Mutations in a helical minibinder directed at a Sulfurihydrogenibium SCP2 domain-containing protein

The binder covered a broad, mostly hydrophobic surface of the SCP2 domain-containing protein from Sulfurihydrogenibium. Helices and strands of the target lined this surface with aliphatic and aromatic side chains, accompanied by polar and charged ones. The binder had 80 residues in three helices, the first of which made most of the contact. All structures were modeled, and every statement about binding is a prediction drawn from those models, not a measurement.

Target sequence: MNQELHEIKSLIERINQEHISYLEGLNSKVLLEIHLKDGSSVFVEISKHGLKTVKPDLKKTIQNQVILSFKDLKKLIDNPSNILRFLTTGRVKVKGNIREIFEILENL

Starting binder sequence: DDDDDDDIIILAALFIMAIFPIIQLREEKKSKNPKAKKKIKKQKESFKKLIKKLRKFSKKSSFSPRIQRILDRLEKLLNQ

Co-folded model of the target and the binder:
């Protein structure tokens, strides 16, 4: 049984049920590619409508992507100060034109 | 070493910080769980350290004034 997949689904459900209004300023879609310890991957679309698991096909259509392991995602949630080190060492990878979400961040 | 890569790193950090850690902090404040109070304090201190690092890292960016405004707002959200 894949416990990490259950944890991810629980995280998505909590955010969608309790925090979706926080995402209302988000005008772009971001694809989150989460690598699990069993070697599989979960793809999560982030938009103003919430978070949802999606098929890998969307890598071709969603330009902005963030790629990391679930283990590292949990570390970043618990200790955000790690994010710069994780980005500079390649533990978190970013693709696309993240700059287009800059205005959204300014209006949070 | 491209300056554009540094800007992308700063923006990625801001995006990830605004979505996952800030949401988790707000969820734990709602819980009223006494054990969560200690975890919240540690998470807030880590957030404050990150904000300070991003302010310094972004000073040489051409986007520095916009980044400073985003950091000001995230700091306000952190303090409610």
């Amino acid at each position: 049984m894949n416990q990490e997949l259950h944890e991810i689904k629980s995280l998505i459900e909590r955010i969608n049920q309790e925090h979706i209004s926080y995402l209302e300023g988000l005008n772009s879609k971001v694809l989150l590619e989460i690598h699990l310890k069993d070697g599989s991957s979960v793809f999560v679309e982030i938009s103003k409508h919430g978070l949802k698991t999606v098929k890998p096909d969307l890598k071709k259509t969603i330009q902005n992507q963030v790629i990391l392991s679930f283990k590292d995602l949990k570390k970043l949630i618990d200790n955000p100060s790690n994010i710069l080190r994780f980005l500079t060492t390649g533990r978190v990878k970013v693709k696309g034109n993240i700059r287009e979400i800059f205005e959204i961040l300014e209006n949070l | 070493d491209d300056d554009d890569d540094d800007d992308i790193i700063i923006l990625a950090a801001l995006f990830i910080m605004a979505i996952f850690p800030i949401i988790q902090l707000r969820e734990e404040k709602k819980s009223k769980n006494p054990k969560a109070k200690k975890k919240i304090k540690k998470q807030k201190e880590s957030f404050k350290k990150l904000i300070k690092k991003l302010r310094k890292f972004s000073k040489k960016s051409s986007f520095s004034p916009r980044i400073q405004r985003i950091l000001d707002r995230l700091e306000k959200l952190l303090n409610q």

Each mutant was made from, and compared with, the best design up to that point, here called the template. The starting binder was the first template.

R66Y, in the binder's third helix, was predicted to impair binding severely. The arginine had rested against target F102 and formed a salt bridge with target E106. Tyrosine can lie against an aromatic ring but has no positive charge to offer a glutamate, so loss of the ion pair may have contributed. The mutant could not be placed reliably on the target, which left its new contacts unknown.

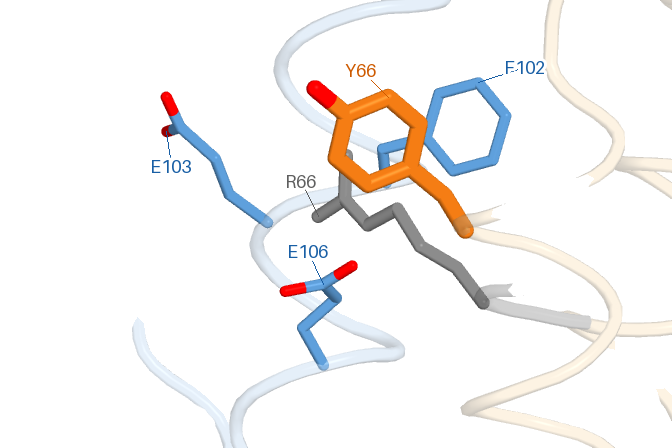
R66Y is shown with the old side chain in gray, the new one in orange, and target F102, E103 and E106 in blue. The close-ups each come from a single predicted structure, whose polar contacts are dashed; the text goes by what most predictions agree on, which may be fewer bonds.

When R66Y was combined with F57I in the second helix and L77V in the third, computed binding went down. Binder Y66 lay against target F102 without the salt bridge to E106. Binder position 57, previously without a stable partner, now grazed target L84, while position 77 lost its faint contact with target Y22. Binder F20 and S46 also drew away from target I15 and N79, respectively. The missing charge was again a possible cause, but the contacts did not explain why this mutant fared less badly than R66Y alone.

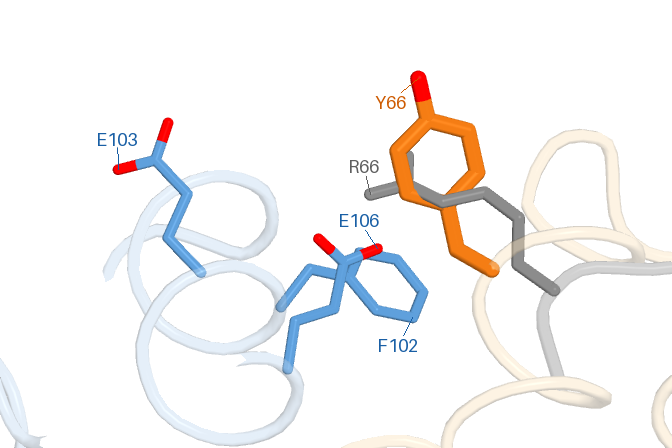
The R66Y mutation of the triple mutant is shown beside target F102, E103 and E106.

Computed binding fell sharply with L50W in the second helix. The leucine had fitted against target P80, I83 and L84, and no dependable model of the complex emerged with tryptophan. Both side chains are hydrophobic, so the likely difficulty was fitting a large, rigid indole into a space occupied by leucine.

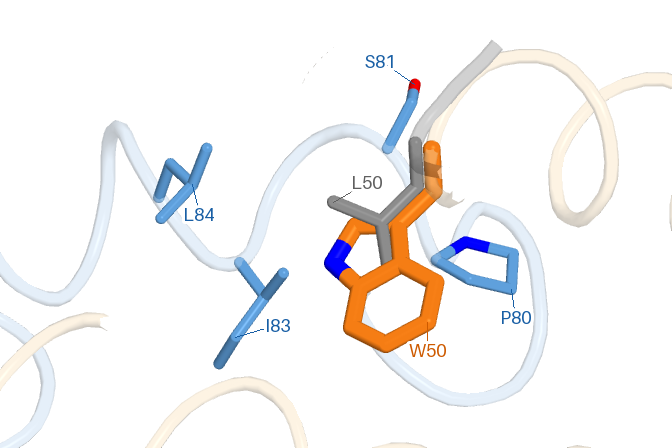
L50W is shown with target P80, S81, I83 and L84.

Q43I, also in the second helix, was predicted to improve binding. Glutamine had leaned on target D78, and isoleucine kept that contact while adding target P80. A branched hydrocarbon probably suited the nonpolar proline ring better than an amide did. This mutant became the template.

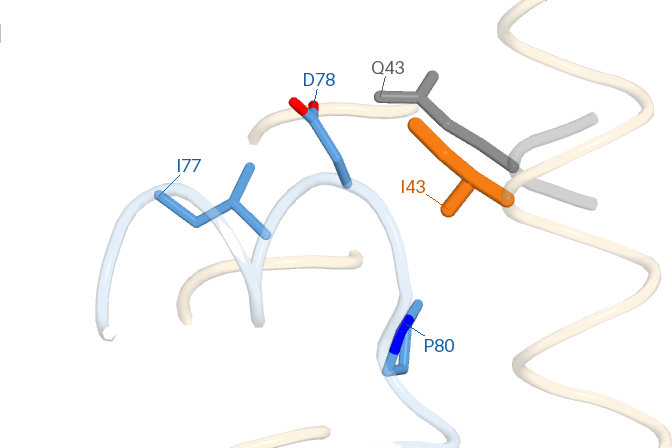
Q43I is shown with target I77, D78 and P80.

In the first helix, A13M was predicted to diminish binding. Alanine had touched target I83, and methionine reached L84 and L87 as well. However, binder I9 lost target L87, and binder L54 lost target L84. The longer side chain appeared to gain its contacts by displacing neighbors that already covered those leucines.

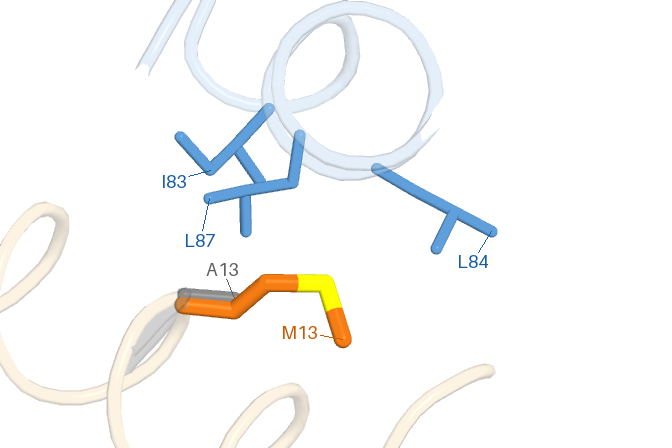
A13M is shown with target I83, L84 and L87.

With Q24Y, farther along the first helix, computed binding went down. Tyrosine met target I77 as glutamine had, and binder K30 gained packing and a salt bridge with target E18. Meanwhile binder M17 separated from target P80, and binder F20 from target I77. The ring may have disturbed nearby hydrophobic packing at a cost that the new ion pair did not repay.

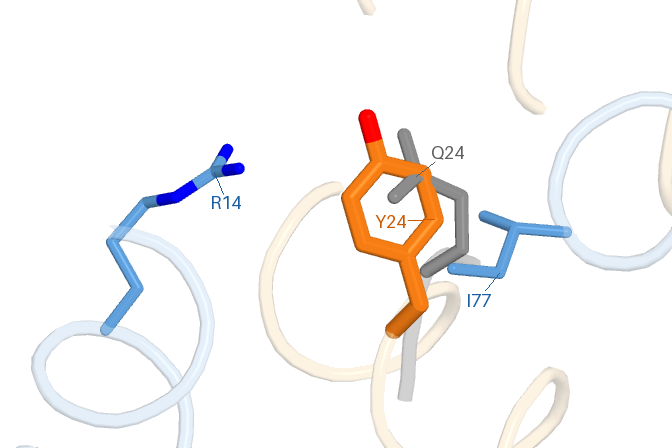
Q24Y is shown with target R14 and I77.

K39R, in the second helix, left computed binding essentially unchanged. Lysine and arginine each formed a salt bridge with target D78, suggesting that either positive group could serve there. The template kept its lysine.

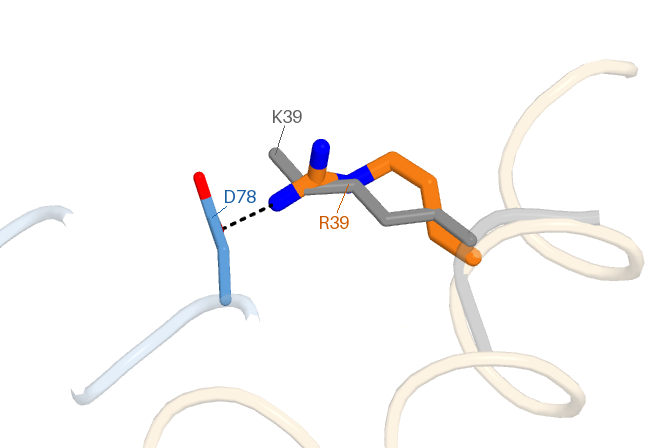
K39R is shown with target D78.

The combination of A12V, K39G and F63L was predicted to diminish binding greatly. In the template, binder A12 in the first helix sat against target L87 and V94, binder K39 paired with target D78, and binder F63, in a loop, covered target I98 and F102. The mutant gave no trustworthy bound arrangement. Added bulk at position 12, a lost charge and more flexible helix at 39, and a smaller side chain at 63 were all possible causes that this mutant could not separate.

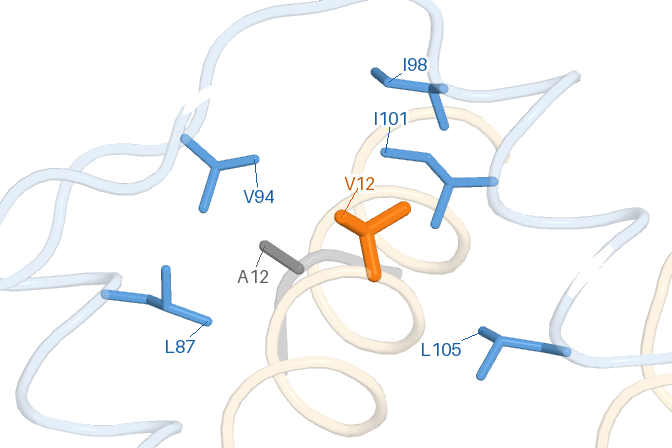
The A12V mutation of the triple mutant is shown with target L87, V94, I98, I101 and L105.

Predicted binding held steady with R26K in the first helix. Both side chains lay against target Y22, presumably through the aliphatic stretch that they share. Arginine remained in the template.

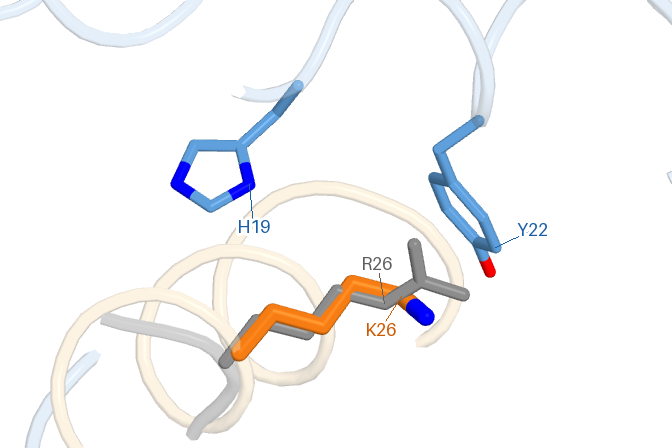
R26K is shown with target H19 and Y22.

A18G, in the middle of the first helix, made computed binding go up. The backbone at this position formed a hydrogen bond with target Y22 both before and after, so the contacts did not account for the gain. Glycine usually destabilizes a helix, but removing the methyl group may have eased a close approach to the target. G18 was carried forward with I43.

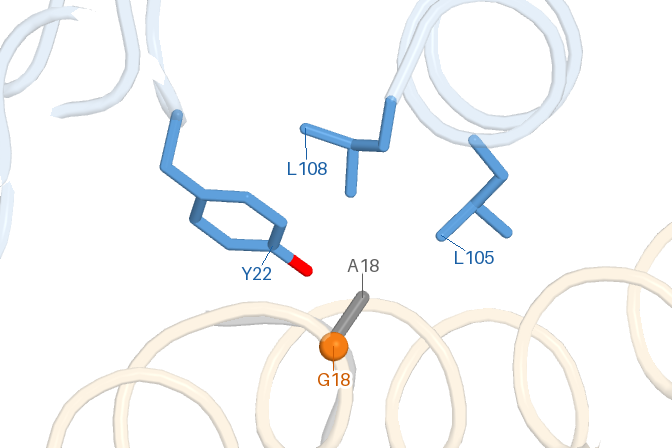
A18G is shown with target Y22, L105 and L108.

K30R, late in the first helix, made no appreciable difference to computed binding. Lysine had only brushed target E18 and H19, whereas arginine formed a salt bridge with E18. Such a pair can yield little when water competes for both charges, which may have been the case here. The mutation was not retained.

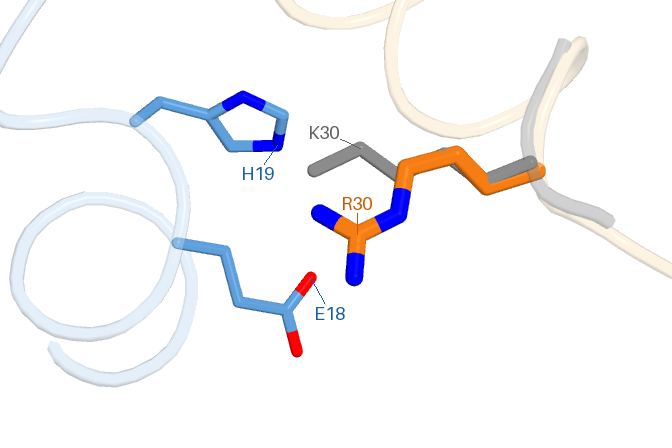
K30R is shown with target E18 and H19.

Together, I8Y, F47M and R73K, one in each helix, were predicted to boost binding. Binder I8 had scarcely reached target I98. The tyrosine settled against target V94, G96 and I101 and made hydrogen bonds to the backbone of V94 and G96, as suits a ring tipped with a hydroxyl. Binder M47 kept the phenylalanine's contact with target P80. At binder position 73, hydrogen bonds to the target backbone moved from E106 and L108 to L105 and E106.

Nearby, binder I9 shifted from target L87 to T88, binder A13 gained target L84, and binder R26 gained a hydrogen bond to target S21, while binder L11 lost target I101 and L105. The tyrosine's contacts changed most visibly, but no mutation was tested alone, so the gain belonged to the set. All three entered the template.

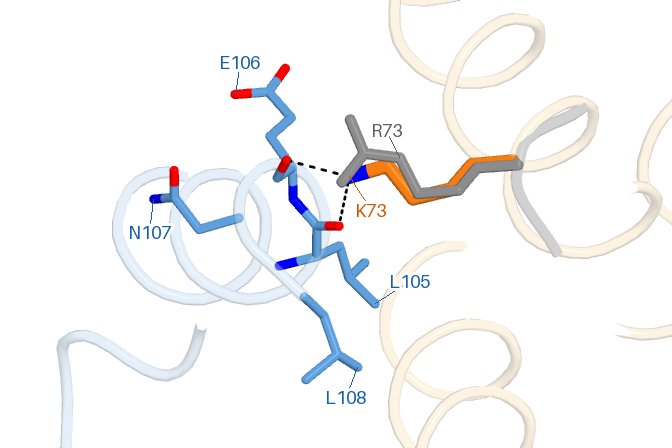
The R73K mutation of the triple mutant is shown with target L105, E106, N107 and L108.

R26P sent computed binding steeply down. In this template the arginine formed hydrogen bonds with target H19 and S21 and rested on Y22, whereas proline only touched H19. Binder F20 lost target I46 and I77, and binder I23 lost target Y22, although binder K39 regained its salt bridge with target D78. Proline lacks the amide hydrogen needed within a helix, so it probably distorted the first helix as well as removing polar contacts.

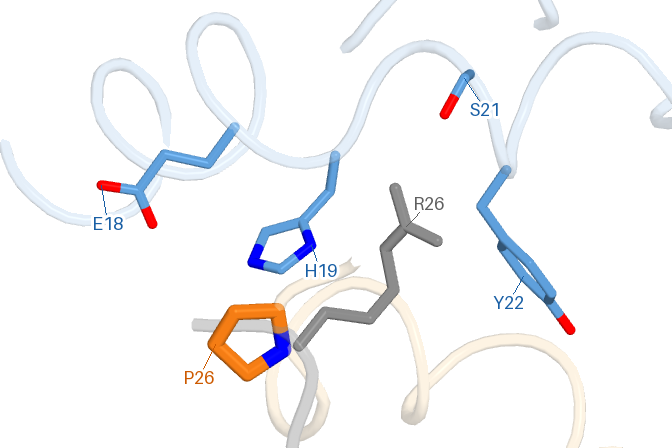
R26P is shown with target E18, H19, S21 and Y22.

A mutant carrying G18S, F20L and K30H, all in the first helix, was predicted to impair binding. Binder F20 had spanned target L32, I46, L73 and I77, of which leucine reached only L73. Binder S18 preserved the backbone hydrogen bond to target Y22, while binder H30 merely skimmed target E18, whose backbone the lysine had bonded. Poorer filling of the hydrophobic pocket was a plausible cause, though the other two mutations could have contributed.

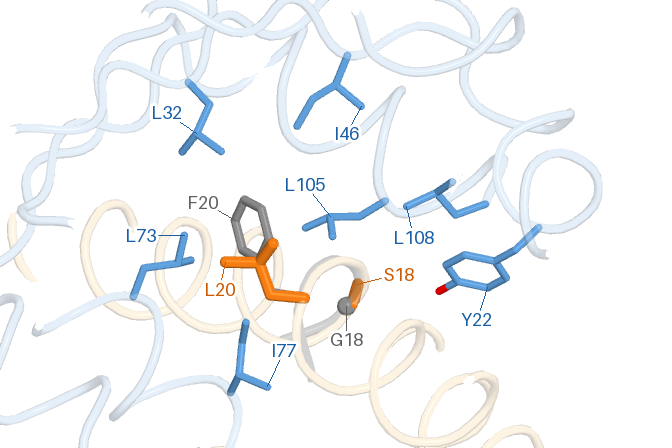
F20L and G18S are shown with target Y22, L32, I46, L73, I77, L105 and L108.

A12V on its own lowered computed binding. Valine touched target L87 and V94 just as alanine had, but its neighbors rearranged. Binder Y8 exchanged a hydrogen bond to the backbone of target V94 for one to K95, binder I9 moved from target T88 to L87, and binder A13 from target L84 to I83. The branched side chain seemed to nudge the helix without finding new partners of its own.

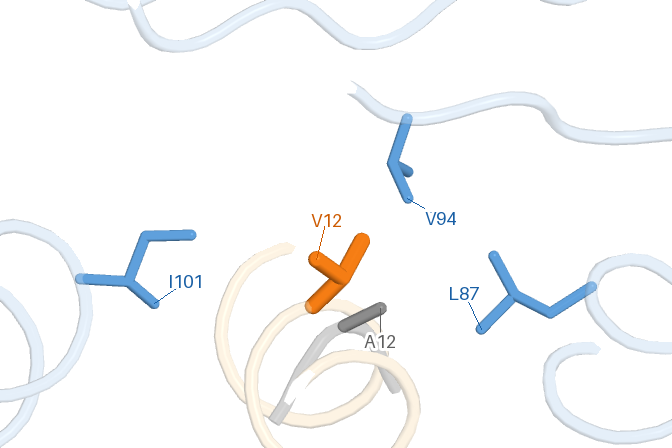
A12V is shown with target L87, V94 and I101.

I23M, in the first helix, was predicted to diminish binding. Methionine kept the isoleucine's contacts with target I15 and Y22 but traded H19 for L23. Binder E27 also moved away from the like charge of target E18, evidently without enough benefit to compensate. The compact isoleucine may have fitted this site better than a long, flexible chain.

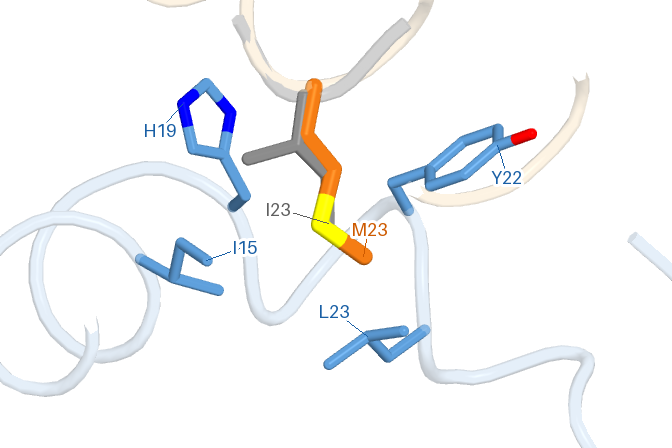
I23M is shown with target I15, H19, Y22 and L23.

With L14I and I22L in the first helix and Q68N in the third, computed binding went down. Binder positions 14 and 22 still met target L105 and Y22, respectively, and position 68 had no lasting contact in either form. Binder Y8 gained a hydrogen bond to the backbone of target K95, and binder I9 and L11 regained target L87 and L105, respectively. Against this, binder F20 lost target I46, and binder K73 lost its bond to the backbone of target L105. Altered branching may have shifted the packing, but no single mutation could be blamed.

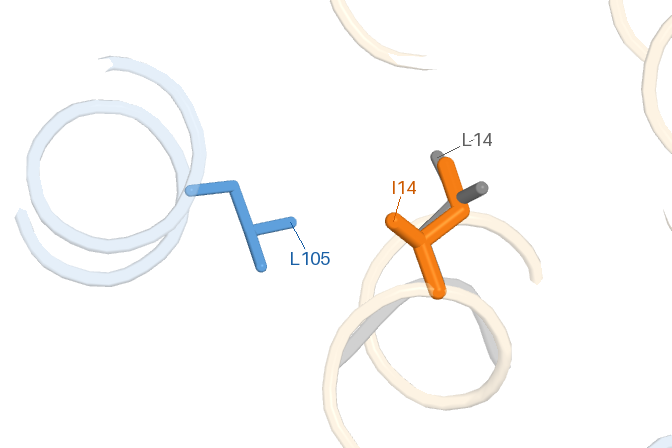
The L14I mutation of the triple mutant is shown with target L105.

The best design carried I8Y, A18G, Q43I, F47M and R73K. Its computed binding was far above that of the starting binder, and its interface was modeled with confidence.

Final binder sequence: DDDDDDDYIILAALFIMGIFPIIQLREEKKSKNPKAKKKIKKIKESMKKLIKKLRKFSKKSSFSPRIQRILDKLEKLLNQ

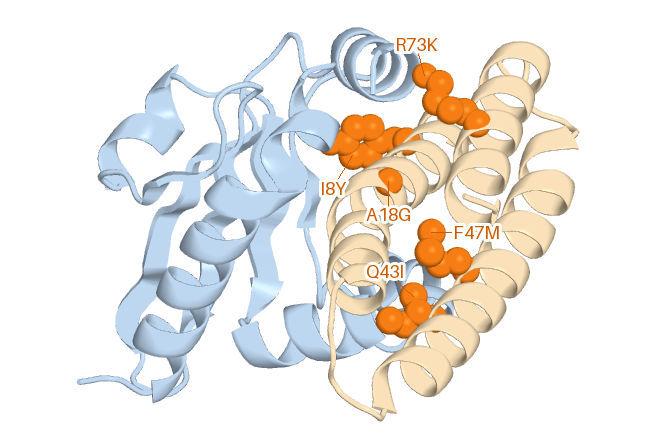
The final complex is shown with the target in pale blue, the binder in pale orange, and side chains that differ from the start as orange spheres.

Overall, the predictions favored a closely fitting, hydrophobic first helix. Binder F15 and I16 covered the region around target V94, an aromatic F20 reached target L32, I46, L73 and I77, and a branched I23 met target I15, H19 and Y22. Small residues were preferred at binder positions 12, 13 and 18. Tyrosine at 8, bonding to the target backbone, was favored in company with M47 and K73. The second helix was best served by medium-sized nonpolar residues at 43 and 50, facing target P80, I83 and L84. Binder F63, I67 and I70 covered target F102, with arginine preferred to tyrosine at 66, opposite target E106. Lysine and arginine served about equally at binder positions 26, 30 and 39. The predictions argued against added bulk at 12, 13, 24 or 50, against proline within the first helix, and, less directly, against changes that loosened the packing of binder F20.